# Editing a nanobody against acetyl-coenzyme A synthetase

The target is acetyl-coenzyme A synthetase from Stegodyphus dumicola.

Target sequence: MQHPAVHEVAVVGAPDPLRGAKVKAYVVLQDGWEATETLVRELQQHAKRLTAPYKYPREIEFVHTLPKTFSGKVKRDILRKHAENGEGSWE

Starting nanobody, numbered sequentially like the target: QVQLVESGGGLVQAGGSLRLSCAASGSSISIYRMGWYRQAPGKERELVAAISSSGSSTYYADSVKGRFTISRDNAKNTVYLQMNSLKPEDTAVYYCAAKETFGPYIYWGQGTQVTVSS

Modelled complex:
């Protein structure tokens, strides 16, 4: 998903009550961009133009950084666990 | 990076309501999980409510469920705690906190006093 506002993005599957699963994107924004609901909709529309209708991210969460290995690869297992558990792991 | 300033505390009668605000500066709160903690004299600081960076997930301590509501307004860079049906045991200093979703740091405000009289 290429967009001027996006510095980095990682996409995982997440549980969804209606469909069993949904696509969730974790987005690190470029400097100077604000995380707004308008931007969420804009990014979703952008992704819809570039992928199958059911594969665009139905949920977007903005984060400061993505968890990575020493080699710089995104640790998707951490993202998937976060997306599954959603609530309350404040600590 | 982010600085947090709480407001809205004060003295209120039991059964009353208060709305706390947490104004952030230095960084957008849109990338932080936000929380409210409280600390009564002689007790440890405890988590009262938390909200994810997107606002899609919330957490409440059992002692406040149904009475308190956390919310965020990322456009105003502000987090709120609506406190209803207040009880004397809610008396404490309330602190706003910001935590990176995938990072080690937690940032604290200076606190605002809430006192609930019977």
């Amino acid at each position: 998903m290429q967009h001027p506002a996006v510095h980095e993005v990682a996409v995982v599957g997440a549980p969804d009550p209606l469909r069993g699963a949904k696509v969730k994107a974790y987005v690190v924004l470029q400097d100077g961009w604000e995380a707004t609901e308008t931007l969420v909709r804009e990014l979703q529309q952008h992704a819809k133009r570039l992928t199958a209708p059911y594969k665009y991210p139905r949920e977007i969460e903005f984060v400061h950084t993505l968890p990575k290995t020493f080699s710089g690869k995104v640790k998707r297992d951490i993202l998937r666990k976060h997306a599954e558990n959603g609530e309350g792991s404040w600590e | 990076q982010v600085q947090l300033v709480e407001s809205g505390g004060g003295l209120v009668q039991a059964g009353g309501s208060l709305r706390l605000s947490c104004a952030a500066s230095g960084s957008s709160i849109s990338i932080y999980r936000m929380g409210w903690y409280r600390q009564a004299p002689g007790k440890e600081r405890e988590l009262v409510a938390a909200i994810s960076s997107s606002g899609s997930s919330t957490y409440y301590a059992d002692s406040v469920k149904g009475r308190f509501t956390i919310s965020r307004d990322n456009a105003k860079n502000t987090v709120y705690l609506q406190m209803n049906s207040l009880k004397p045991e809610d008396t404490a200093v309330y602190y706003c906190a910001a935590k990176e979703t995938f990072g080690p740091y937690i940032y604290w405000g200076q606190g605002t006093q809430v006192t609930v009289s019977s």

All structures and binding changes here were predicted by a computational model, not measured.

## Design 1: T58E and F102Y

T58E and F102Y lowered the nanobody's predicted affinity. They added a negative charge to CDR2 and a hydroxyl to an aromatic ring in CDR3. Neither this design nor the start had a reliable pose, so contacts could not explain the drop. Both edits were discarded.

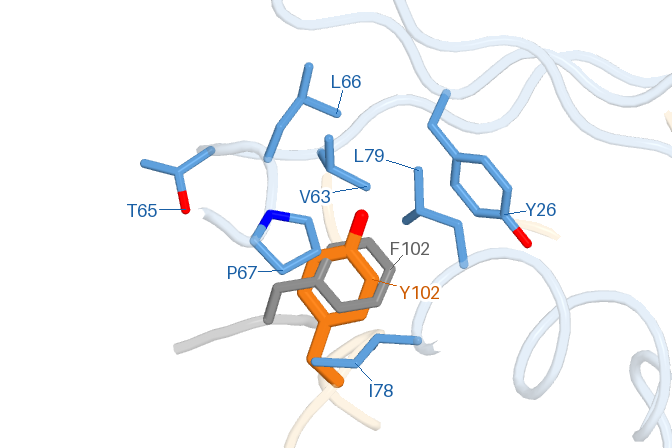
F102Y near target Y26, V63, P67, I78 and L79, with the old side chain gray, the new one orange and target residues blue. Each close-up shows one of several predicted models, with close polar atoms joined by dashes; the description keeps to bonds found in a majority of the models.

## Design 2: G35W and F102Y

Predicted engagement of the target waned with G35W and F102Y. Tryptophan added considerable bulk at the end of CDR1, but the binder's placement remained uncertain. F102Y was common to both setbacks, though never tested alone. The start remained the best design so far.

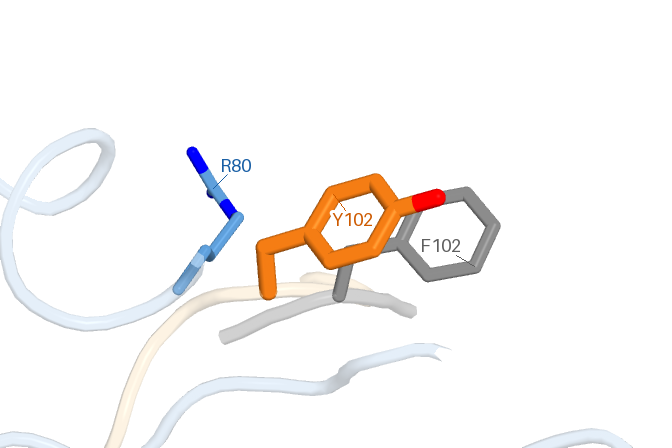
F102Y near target R80, with the old binder laid onto the new pose.

## Design 3: I31F and K99R

Versus the start, the design with I31F and K99R was predicted to bind better. A well-defined pose now emerged. In CDR1, F31 packed against target A35, F62, V63 and H64, while R99 in CDR3 hydrogen-bonded to the backbone of target W90.

A flat ring offers more packing surface than isoleucine, and arginine has more hydrogen-bond donors than lysine. Either could have helped, and both edits were carried forward.

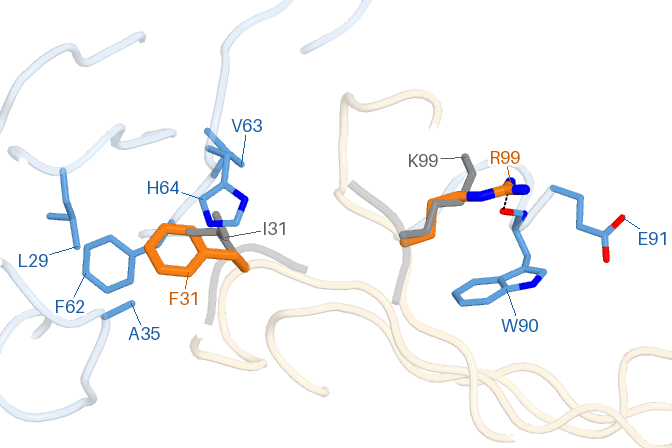
I31F and K99R with target A35, F62, V63, H64 and W90.

## Design 4: F31H and F102I

With F31H and F102I, predicted association deteriorated sharply, and the pose became unreliable. Binder F102 had nestled among target Y26, V63, P67, I78, L79 and H82, a largely hydrophobic pocket. Isoleucine may have filled it poorly, while histidine made the ring at position 31 smaller and more polar. Neither edit was kept.

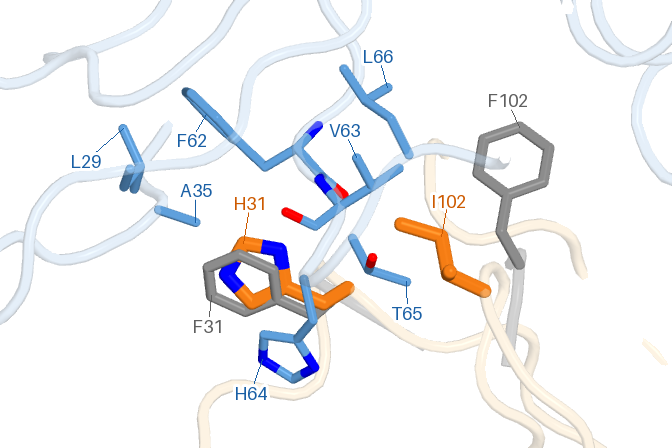
F31H and F102I near target A35, F62, V63 and H64, with the variant laid onto the earlier pose.

## Design 5: F31I and R33I

The predicted effect of F31I and R33I was much weaker binding. In CDR1, R33 had formed a salt bridge with target E87 and hydrogen bonds to the backbone of target S89 and W90. Isoleucine can make neither through its side chain. The F31 ring was removed too, so the loss of a dependable pose could not be assigned to one edit. Design 3 stayed ahead.

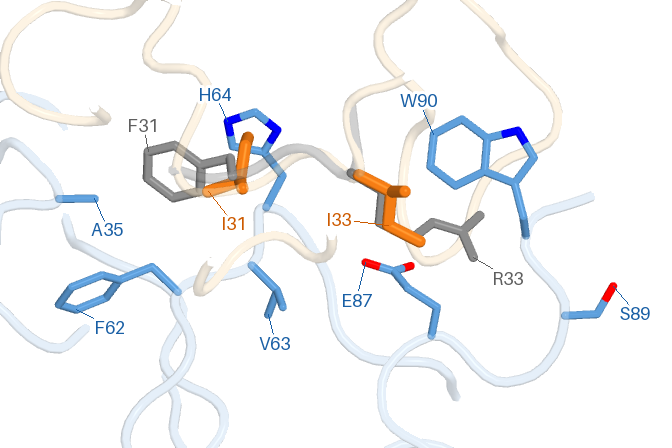
F31I and R33I near target F62, H64, E87 and W90, with the variant laid onto the earlier pose.

## Design 6: S53A and T101I

With S53A and T101I, the binder underperformed the best design so far in predicted binding. S53 in CDR2 and T101 in CDR3 had both hydrogen-bonded to target E61. The edits removed both hydroxyls, plausibly leaving that carboxylate short of partners, although the new pose was too uncertain to confirm it. Both were dropped.

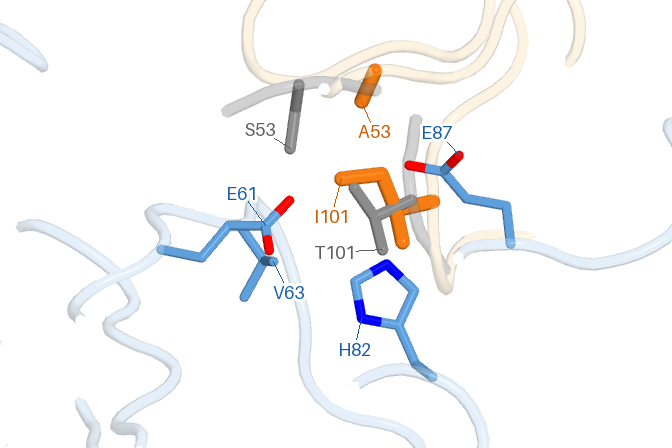
S53A and T101I with target E61, V63, H82 and E87.

## Design 7: F31S and E100G

F31S and E100G greatly lowered predicted affinity and left the binder without a clear pose. Binder F31 and E100, in CDR3, had both touched target H64, the glutamate through a hydrogen bond. Serine and glycine probably stripped away much of that hold, and glycine may also have loosened CDR3. The edits were set aside.

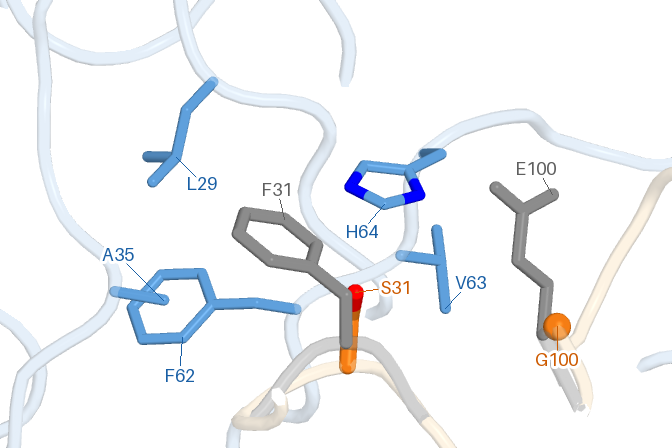
F31S and E100G near target A35, F62 and H64, with the variant laid onto the earlier pose.

## Design 8: S52L and R99N

Modelled engagement fell steeply with S52L and R99N. S52 in CDR2 had rested against target E87, where leucine may have been too bulky or too nonpolar. Asparagine at binder position 99 may have been too short to reach the backbone of target W90. No trustworthy pose was available to check either idea, and design 3 remained the best design so far.

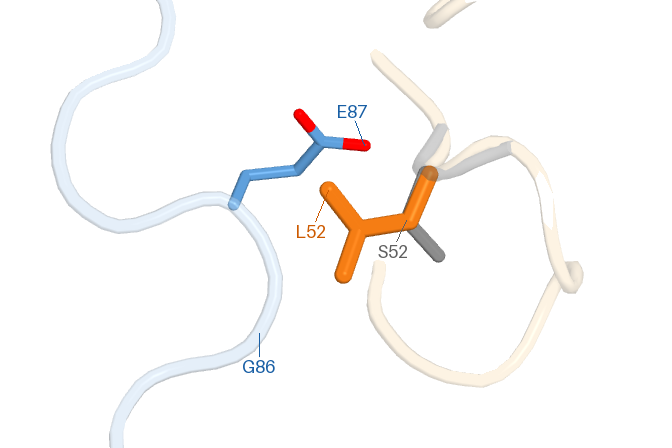
S52L near target G86 and E87, with the variant laid onto the earlier pose.

## Design 9: S30M and S57R

Versus the best design so far, S30M and S57R gave far better predicted binding. S30 in CDR1 had hydrogen-bonded to the backbone of target A35. Methionine instead lay across target A35, T36, E37 and F62, extending the patch covered by binder F31. Binder S28 took over the backbone bond, and framework N74 gained a hydrogen bond to target E37.

In CDR2, S57 had only grazed target G86 and E87, whereas arginine packed against G86. The long, flexible methionine offered the more obvious explanation, but the edits came together and both were kept.

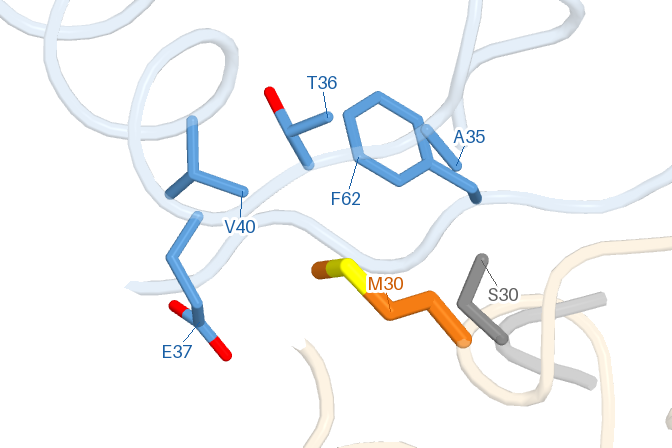
S30M with target A35, T36, E37, V40 and F62.

## Design 10: F31S and R33S

With F31S and R33S, predicted association deteriorated markedly. Binder S31 made a backbone hydrogen bond to target H64 but lost the ring's packing. Binder S33 still touched target W90 but no longer bonded to the backbone of target S89.

CDR3 also lost its hydrogen bonds to target H64, E61 and E91, suggesting that shrinking these CDR1 side chains unsettled the wider interface. Design 9 was retained.

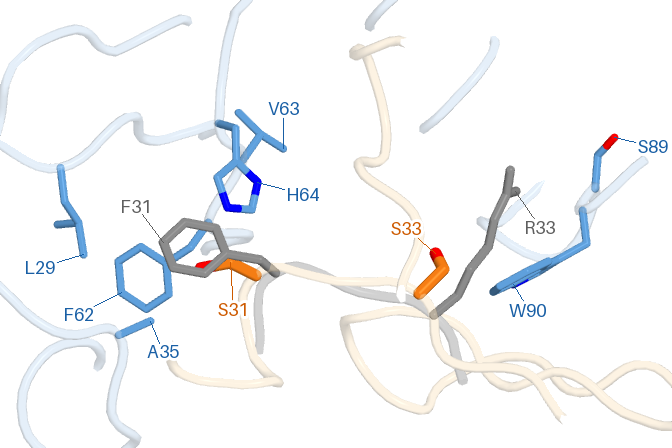
F31S and R33S with target A35, F62, H64, S89 and W90.

## Design 11: R57Y and T101P

The expected effect of R57Y and T101P was binding that was neither stronger nor weaker. Binder Y57 packed against target E87 as well as G86. Binder P101 kept contact with target H82 but gave up target V63 and the hydrogen bond to target E61.

That bond was therefore dispensable in this setting, perhaps because the tyrosine compensated. Neither edit was adopted.

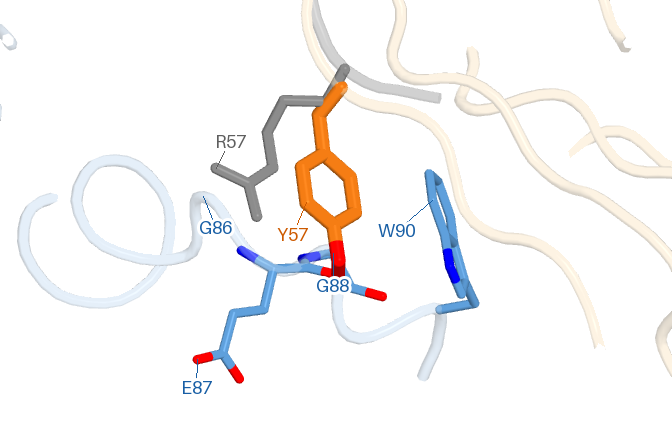
R57Y with target G86, E87, G88 and W90.

## Design 12: M30S and R33I

The design with M30S and R33I fell far below the best design so far in predicted binding. Binder S30 merely brushed target A35 and F62, and the hydrogen bonds from binder S28 and N74 disappeared. Binder I33 packed against target E87 and W90 but lost the bond to target S89.

Contacts gained in design 9 had thus unravelled, consistent with a role for methionine, though R33I could have contributed. Both edits were rejected.

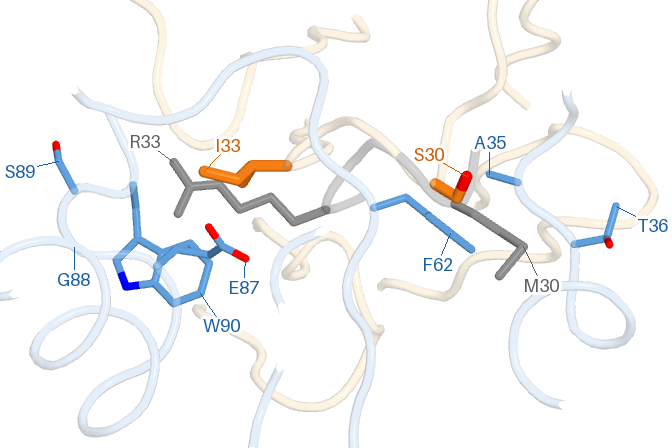
M30S and R33I with target A35, F62, E87, S89 and W90.

## Design 13: R33P and Y105K

R33P and Y105K left predicted affinity about unchanged. Binder P33 lost the hydrogen bond to target S89 but still packed against target W90, as binder R99 now did too. Position 105 in CDR3 made no lasting contact with either side chain.

Arginine at position 33 was evidently replaceable, which pointed to the edits at positions 30 and 31 as the likelier causes of the large drops in designs 5, 10 and 12. Design 9 kept its place.

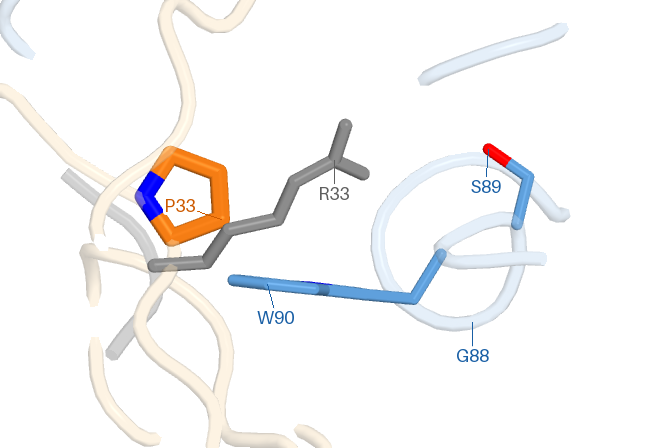
R33P with target G88, S89 and W90.

## Design 14: M30S and F31L

Predicted engagement waned greatly with M30S and F31L. Binder S30 only skimmed target E34 and A35. Binder L31 reached target F62 and H64 but not A35 or V63, and hydrogen bonds from binder S28, S53 and N74 were lost.

Leucine preserved the hydrophobic character, yet the smaller pair apparently covered too little of the patch. Neither edit was carried forward.

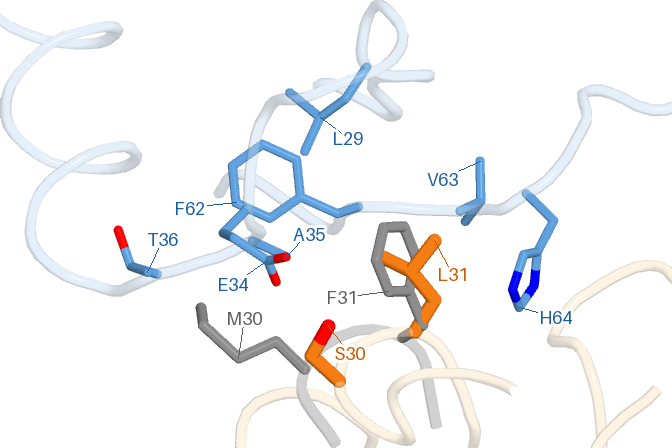
M30S and F31L with target E34, A35, F62, V63 and H64.

## Design 15: S54T and T58W

Versus the best design so far, the design with S54T and T58W was predicted to bind better. In CDR2, S54 had made only glancing contact with target E59 and E87. Threonine hydrogen-bonded to target E59 and packed against target E61, its extra methyl perhaps helping to orient the hydroxyl.

Binder T58 had made no consistent contact, and tryptophan only brushed target W90. The contacts favored threonine as the explanation without isolating it, and both edits were kept.

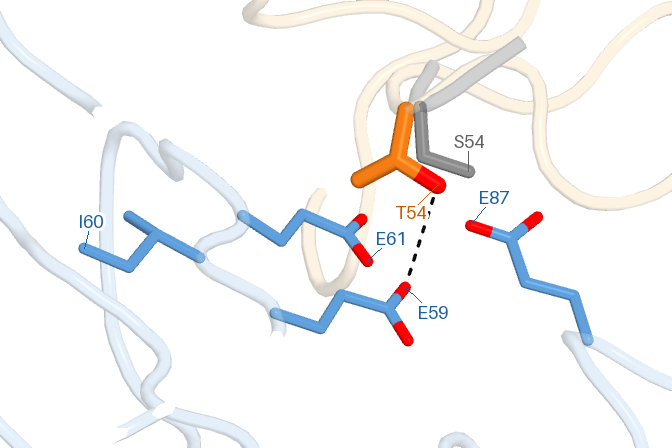
S54T with target E59, I60, E61 and E87.

## Design 16: R33P and A97F

With R33P and A97F, predicted association seemed to hold. Binder R33 had formed a salt bridge with target E87 and bonds to the backbone of target S89 and W90. Proline only packed against E87 and W90, but binder R99 took up the salt bridge, possibly offsetting the loss.

In CDR3, F97 just reached target W90, where alanine had made no regular contact. Design 15 remained the best design so far.

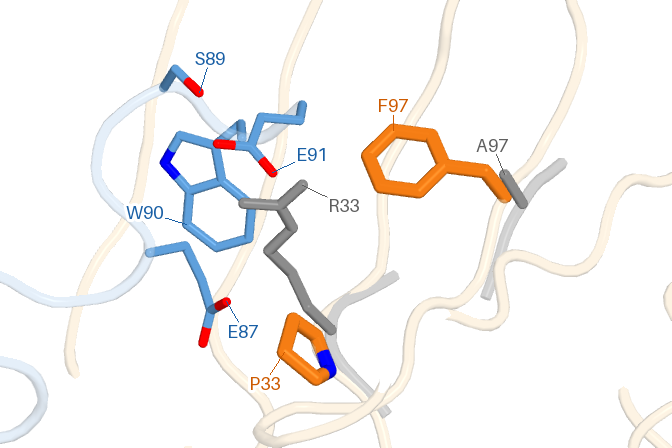
R33P and A97F with target E87, S89, W90 and E91.

## Design 17: S27D and A97F

The computed effect of S27D and A97F was little change in binding. In CDR1, D27 turned serine's faint contact with target H64 into a hydrogen bond, but binder E100 lost its own bond to H64 and binder Y32 lost its packing there. Binder F97 again only grazed target W90.

The design seemed to trade contacts rather than add them, and neither edit was adopted.

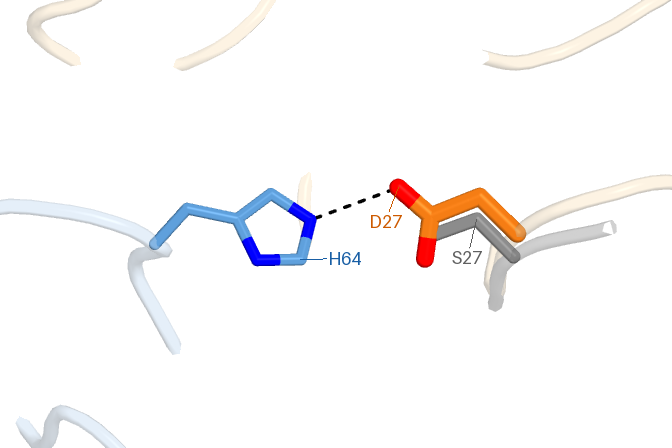
S27D with target H64.

## Design 18: F31R and T101P

With F31R and T101P, the binder greatly underperformed the best design so far in predicted binding. Binder R31 hydrogen-bonded to the backbone of target W33 and still touched target H64, but left target A35, F62 and V63. Binder P101 packed only against target V63, and the CDR3 bonds to target E61 and H64 vanished.

Since T101P had been tolerated in design 11, placing a charged side chain on the F31 patch was the likelier cause. Both edits were discarded.

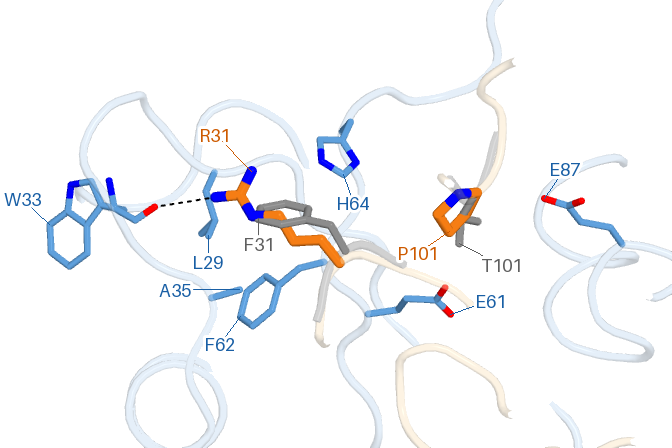
F31R and T101P with target W33, A35, E61, F62 and H64.

## The best design overall

Design 15 was the best, with a confident modelled interface and far better predicted binding than the start. It carried S30M, I31F, S54T, S57R, T58W and K99R.

Final sequence: QVQLVESGGGLVQAGGSLRLSCAASGSSIMFYRMGWYRQAPGKERELVAAISSTGSRWYYADSVKGRFTISRDNAKNTVYLQMNSLKPEDTAVYYCAARETFGPYIYWGQGTQVTVSS

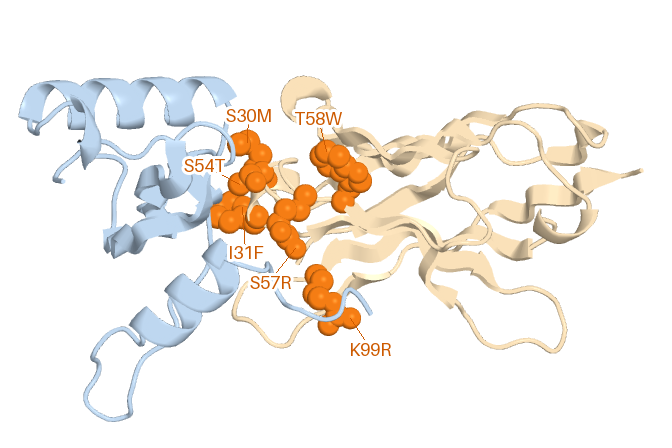
The final complex, with the target pale blue, the binder pale orange and the side chains that differ from the start as orange spheres.

## What this target wants from a binder

The predictions most clearly favored broad hydrophobic coverage around target A35 and F62, supplied by a long methionine at binder position 30 and a phenylalanine at 31. Every design that removed either fared far worse, although each also carried a second edit. They also favored phenylalanine at binder position 102, in the pocket between target Y26, V63, P67 and the helix bearing I78, L79 and H82. Neither tyrosine nor isoleucine there appeared in an improved design.

Beside these anchors, the predictions favored small hydroxyl side chains at binder positions 53 and 54, facing target E61 and E59. T101 added another, but could give way to proline in one setting. Target H64 took a hydrogen bond from binder E100, and offering it a second acidic partner brought no gain.

The target's loop from N85 to E91 appeared more accommodating. Binder R33, L47, A50, R57 and Y59 surrounded target W90, yet designs with proline at 33 or tyrosine at 57 held level. The predictions argued chiefly against shrinking position 30, putting smaller or polar side chains at 31, and removing both hydroxyls that met target E61.